Target, a carbonic anhydrase from Planctomycetota (possibly one domain of it): MTFCTAINCLDGRTQEPVVAYLKNHFKVKYVDMITEAGPVQYLADDPSGQIANSILERTELTIVRHNVVNVAIVAHYNCLGNPVCEKTQKRQLTHARDFLKKKFPKQNIQNFWVDSDWQLNIIE

Starting antibody Fv: VH: QVQLVQSGAEVKKPGSSVKVSCKASGGIFSYDIFSWVRQAPGQGLEWMGRIYLRYGIANYAQKFQGRVTITADKSTSTAYMELSSLRSEDTAVYYCARDDRAFSPFSSQLAMDVWGQGTAVTVSS VL: DIQMTQSPSSLSASVGDRVTITCRASQSIGDYLSWYQQKPGKAPKLLIYAASNLFSGVPSRFSGSGSGTDFTLTITSLQPEDFATYYCQQSDLVSVTFGQGTKVEIK

The site combines a helical stretch, which carries acidic Glu57 and Glu60, nonpolar Leu56, Leu61, Ile63 and Val64, and basic Arg65, with a second segment running from Lys103 into the loop residues Phe104, Pro105 and Lys106.

Antibody residues take the prefix H: or L: for the heavy or light chain and are numbered sequentially along each chain; target residues have no prefix. Every structure and outcome here comes from computation, with no affinity measured. Each mutant is made from and compared with the current lead, which at first is the starting design.

## Mutant 1

What happens with H:R101Y in CDR-H3?

Prediction: The mutation is computed to be strongly unfavorable. H:Arg101 forms a salt bridge with the target's Glu60, which a neutral tyrosine cannot reproduce. Losing that charge pair is a likely cause, although the mutant cannot be placed reliably on the target, so its contacts are unknown.

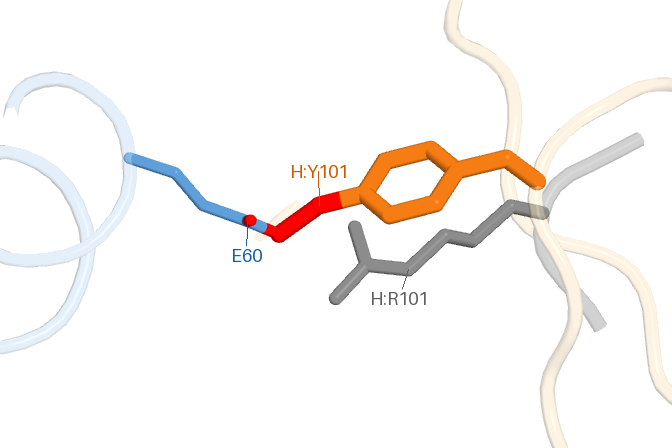
H:R101Y beside target Glu60, with the old side chain in gray, the new one in orange and the target in blue. Throughout, dashed lines are the polar contacts of just the one model drawn; the description keeps to bonds found in a majority of the models.

## Mutant 2

How do H:Y52V and H:I57V fare together in CDR-H2?

Prediction: Predicted affinity is far lower. In the current lead, H:Tyr52 rests against Val64, and H:Ile57 against Val64 and Arg65. Two smaller side chains may leave this part of the helix poorly covered, but no dependable binding geometry emerges, and this pair alone cannot show which mutation matters.

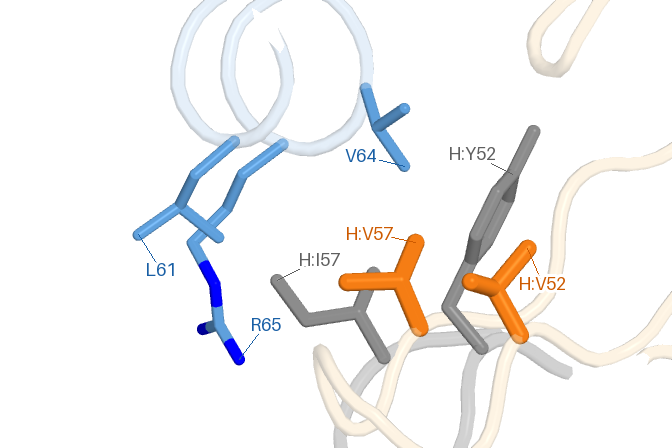
H:Y52V and H:I57V with target Leu61, Val64 and Arg65.

## Mutant 3

What does combining H:Y52R with H:R101I do?

Prediction: The combination is computed to be highly unfavorable. It puts a charge where an aromatic ring meets nonpolar Val64 and removes the arginine that pairs with Glu60. The new arginine apparently does not make up for the lost one, though the modelled complex is too uncertain to show where it goes.

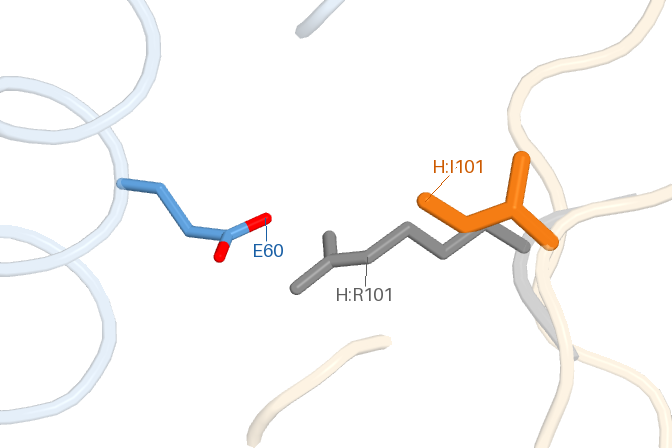
H:R101I near target Glu60, with the mutant laid onto the current lead's pose.

## Mutant 4

What is the effect of H:Y31L in CDR-H1 together with H:Y52M?

Prediction: Predicted affinity is much lower. H:Tyr31 has no consistent contact with the target, whereas H:Tyr52 lies against Val64. Flexible methionine may be a poor substitute for a flat ring, but the mutant has no trustworthy placement, and an effect of H:Y31L on loop shape cannot be excluded.

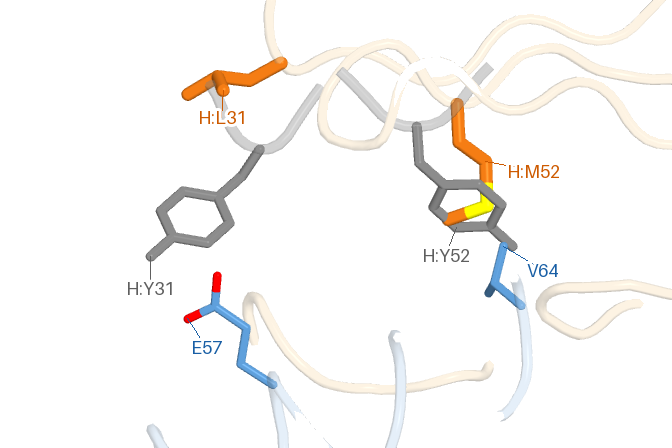
H:Y31L and H:Y52M with target Glu57 and Val64.

## Mutant 5

How does the design respond to H:S104E and H:S107L in CDR-H3?

Prediction: Predicted affinity is essentially unchanged, and neither mutation is kept. H:Glu104 only grazes Lys103, as the serine does. H:Leu107 settles against Lys103, replacing a serine's faint contacts with that residue and Glu60. Leucine can suit the hydrocarbon stem of a lysine, but the closer contact brings no net gain in this pair.

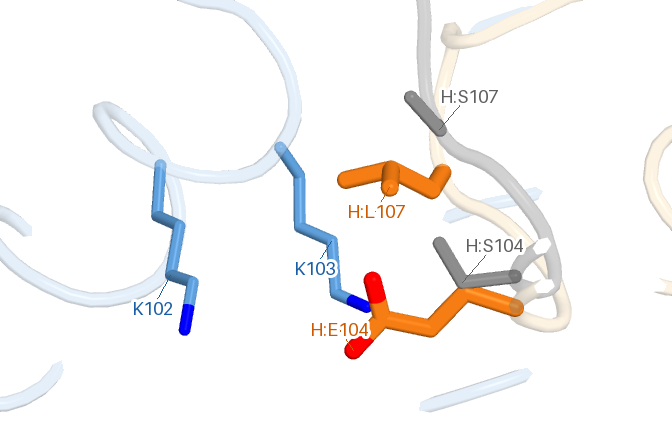
H:S104E and H:S107L with target Lys102 and Lys103.

## Mutant 6

What follows from pairing H:Y52M with L:D92Q in CDR-L3?

Prediction: The pair is computed to be strongly unfavorable. L:Asp92 lies against Lys106 and forms a salt bridge with it, while glutamine can offer hydrogen bonds but no charge. The ring beside Val64 is removed too. Either loss could matter, and the mutant's position on the target is too uncertain to interpret.

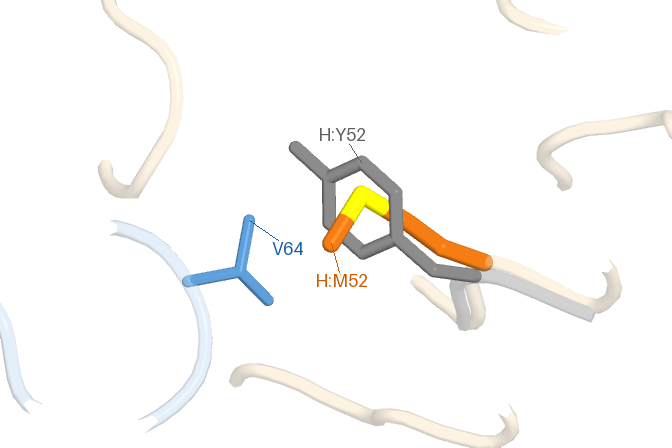
H:Y52M near target Val64, with the mutant superimposed on the current lead's pose.

## Mutant 7

What do L:I29V and L:G30L do in CDR-L1?

Prediction: Predicted affinity is higher, and this mutant becomes the current lead. L:Gly30 makes no lasting contact, but L:Leu30 lies against Pro105 and Lys106. L:Val29 only brushes Lys106, like the isoleucine before it, and the hydrogen bond from L:Gln90 to Lys106 is lost. Nonpolar contact with the proline ring and lysine stem plausibly outweighs that loss, though the leucine is not tested alone.

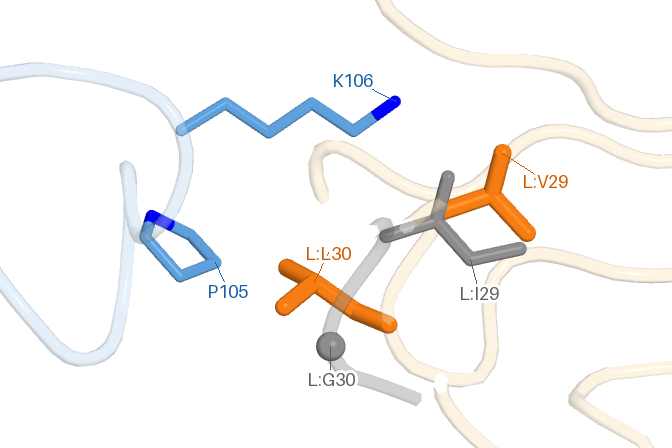
L:I29V and L:G30L with target Pro105 and Lys106.

## Mutant 8

How do the aromatic exchanges H:F103Y and L:Y32F turn out?

Prediction: They are computed to be favorable, and both join the current lead. Neither H:Phe103 nor H:Tyr103 in CDR-H3 engages the target steadily. In CDR-L1, L:Phe32 covers Pro105 and Lys106 just as L:Tyr32 does, so the hydroxyl seems dispensable. These contacts do not explain the gain, which could come from either mutation.

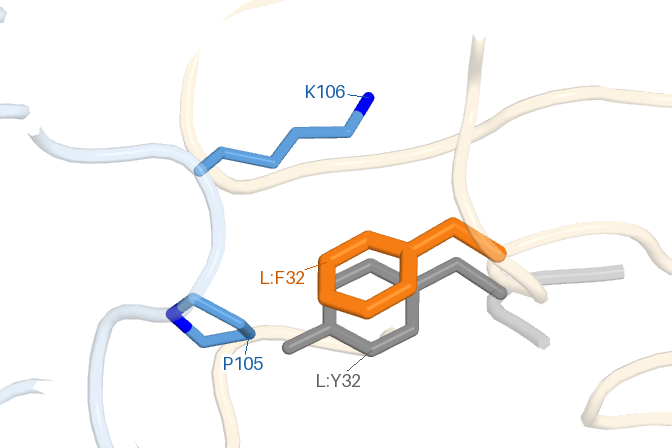
L:Y32F with target Pro105 and Lys106.

## Mutant 9

What comes of H:Y52Q together with L:D92G?

Prediction: Predicted affinity is far lower. Polar glutamine replaces the ring against Val64, and glycine removes the side chain that touches Lys106 and balances its charge. No reliable complex is obtained. As in mutant 6, both segments of the site probably lose support, and the two effects cannot be separated.

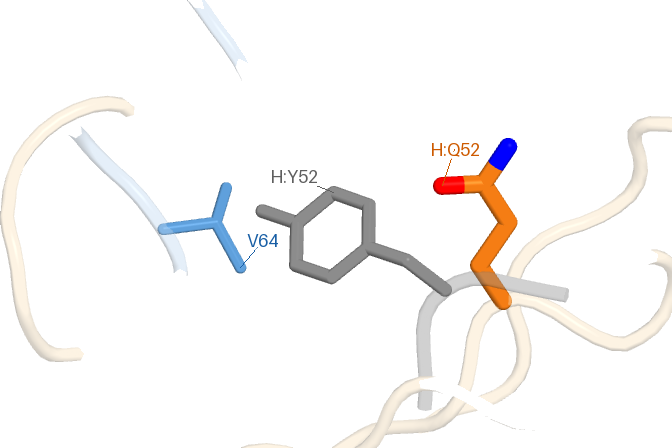
H:Y52Q near target Val64, with the mutant laid onto the current lead's pose.

## Mutant 10

What does H:I57V do on its own?

Prediction: The mutation is computed to be about neutral and is not carried forward. In the current lead, H:Ile57 touches Leu61, Val64 and Arg65. Valine, one carbon smaller, keeps Val64 and Arg65 but no longer reaches Leu61. This tolerance suggests that H:Y52V is the main liability in mutant 2, although that mutant comes from an earlier lead.

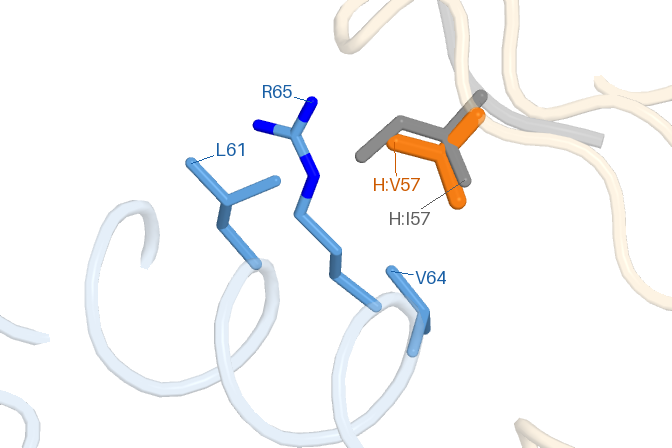
H:I57V with target Leu61, Val64 and Arg65.

## Mutant 11

What about H:I57D at the same position?

Prediction: Predicted affinity is much lower. H:Ile57 offers a hydrocarbon surface to Leu61, Val64 and Arg65. Aspartate might seem a partner for the arginine, but its short side chain may hold the charge against the nonpolar residues instead. That remains an inference, since the mutant's placement is unresolved.

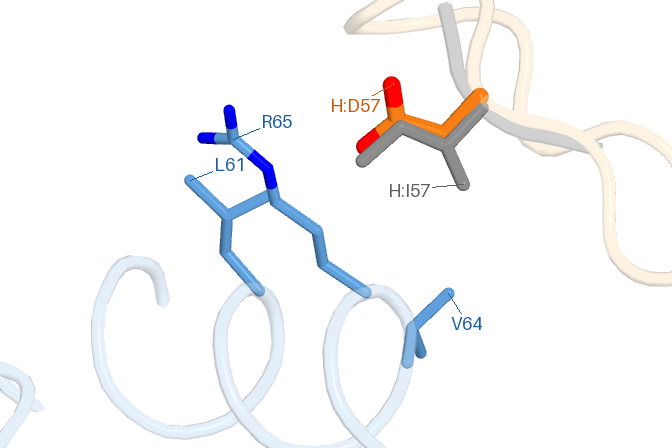
H:I57D near target Leu61, Val64 and Arg65, with the mutant superimposed on the current lead's pose.

## Mutant 12

How does H:S104G in CDR-H3 fare?

Prediction: The mutation is computed to be favorable and enters the current lead. H:Ser104 only skims Lys103, and glycine has no steady contact of its own. However, the backbones of H:Pro105 and H:Ser108 regain hydrogen bonds to Lys103 that appear in the starting design but are missing from the preceding lead. Glycine allows backbone angles that other residues disfavor, which may help the loop settle against the target.

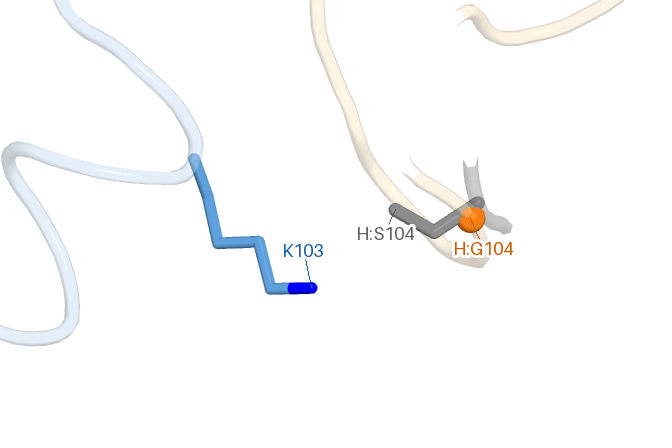
H:S104G beside target Lys103.

## Mutant 13

What results from H:Q109L in CDR-H3 combined with L:F32G?

Prediction: The combination is computed to be strongly unfavorable. H:Leu109 makes fuller contact with the target's Pro105 than glutamine does, and L:Gln90 regains its hydrogen bond to Lys106. L:Gly32, however, loses the phenylalanine's contacts with Pro105 and Lys106. Removing the ring probably costs more than those additions return.

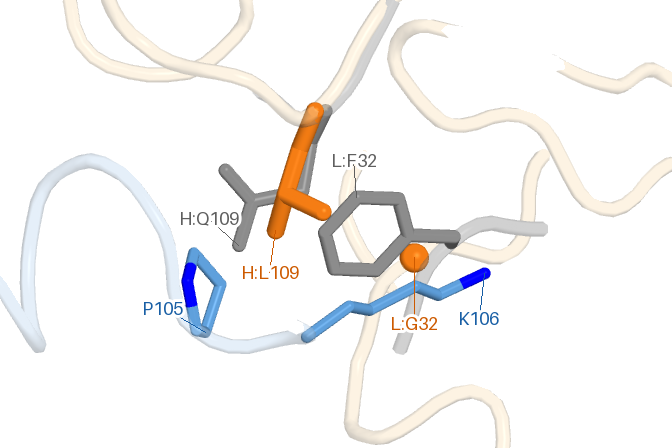
H:Q109L and L:F32G with target Pro105 and Lys106.

## Mutant 14

What is the effect of H:Y55L with H:I57E in CDR-H2?

Prediction: Predicted affinity is about the same, so the current lead stays. H:Tyr55 lies along Glu57, Glu60 and Leu61, hydrogen bonding to Glu60 and the backbone of Glu57. H:Leu55 gives up those bonds and contacts Glu60, Leu61 and Val64. Meanwhile, H:Glu57 rests against Leu61, Val64 and Arg65 and forms a salt bridge with the arginine.

Glutamate is one methylene longer than aspartate, which may let it carry its charge past the nonpolar patch. The new bridge could offset the lost hydrogen bonds, or each mutation could simply be near neutral.

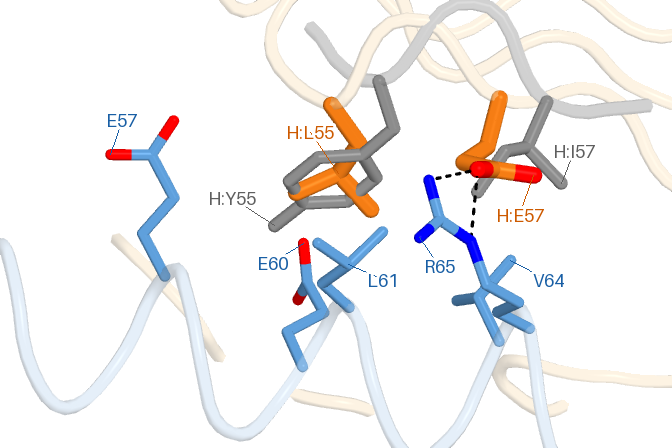
H:Y55L and H:I57E with target Glu57, Glu60, Leu61, Val64 and Arg65.

## Mutant 15

How do H:S107G and L:F32M work out together?

Prediction: The pair is computed to be unfavorable and is not kept. H:Ser107 has only a glancing contact with Lys103, whereas H:Gly107 makes a backbone hydrogen bond to Glu60. Its neighbor H:Ser108 loses a hydrogen bond to the backbone of Lys103. L:Met32 still meets Pro105 and Lys106. The cost may come from a shift in CDR-H3, from methionine fitting less well than a rigid ring, or from both.

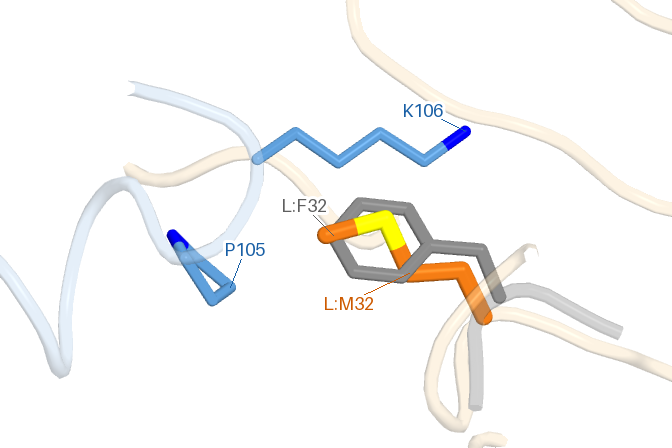
L:F32M with target Pro105 and Lys106.

## The final design

The best design overall is mutant 12: VH: QVQLVQSGAEVKKPGSSVKVSCKASGGIFSYDIFSWVRQAPGQGLEWMGRIYLRYGIANYAQKFQGRVTITADKSTSTAYMELSSLRSEDTAVYYCARDDRAYGPFSSQLAMDVWGQGTAVTVSS VL: DIQMTQSPSSLSASVGDRVTITCRASQSVLDFLSWYQQKPGKAPKLLIYAASNLFSGVPSRFSGSGSGTDFTLTITSLQPEDFATYYCQQSDLVSVTFGQGTKVEIK

It carries H:F103Y, H:S104G, L:I29V, L:G30L and L:Y32F. Its predicted affinity is far higher than that of the starting design, and its interface is modelled with confidence.

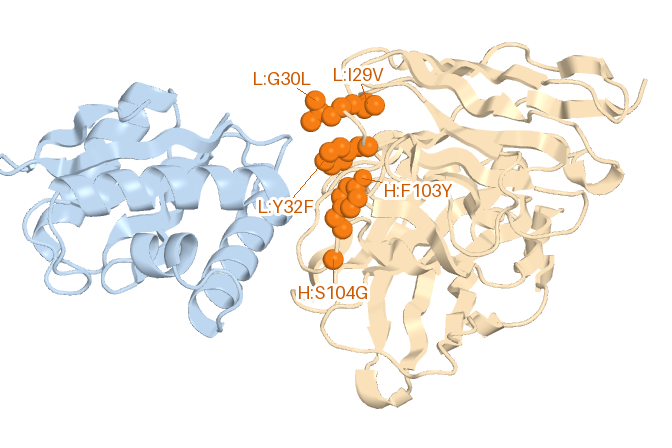
The whole final complex, with the target in pale blue, the antibody in pale orange and the side chains that differ from the start as orange spheres.

## What does this target want from a binder?

Along the helix, the predictions favor positive charge facing the glutamates and nonpolar cover around Val64. H:Arg101, paired with Glu60, has direct support from a single mutation. The ring of H:Tyr52 also appears important, since every mutant lacking it has far lower predicted affinity, though each carries a second mutation. H:Ile57 can give way to valine, or to glutamate alongside H:Y55L.

Other modelled contacts on the helix persist but are untested. H:Arg54 pairs with Glu57, H:Phe106 covers Leu56 and Glu57, and L:Leu93 and L:Val94 meet Ile63.

From Lys103 to Lys106, the predictions favor substantial nonpolar side chains, L:Leu30 and aromatic L:Phe32, against the target's Pro105 and Lys106, with acidic L:Asp92 balancing the lysine's charge. The evidence for these comes from paired mutations. H:Gly104 is favored on its own, probably because it helps the CDR-H3 backbone hydrogen bond to Lys103.

The predictions argue against neutralizing H:Arg101 or L:Asp92, removing the ring of H:Tyr52 or L:Phe32, and replacing H:Ile57 with aspartate. They also caution against trading an established contact for a new one, since mutants can gain contacts here without any rise in predicted affinity.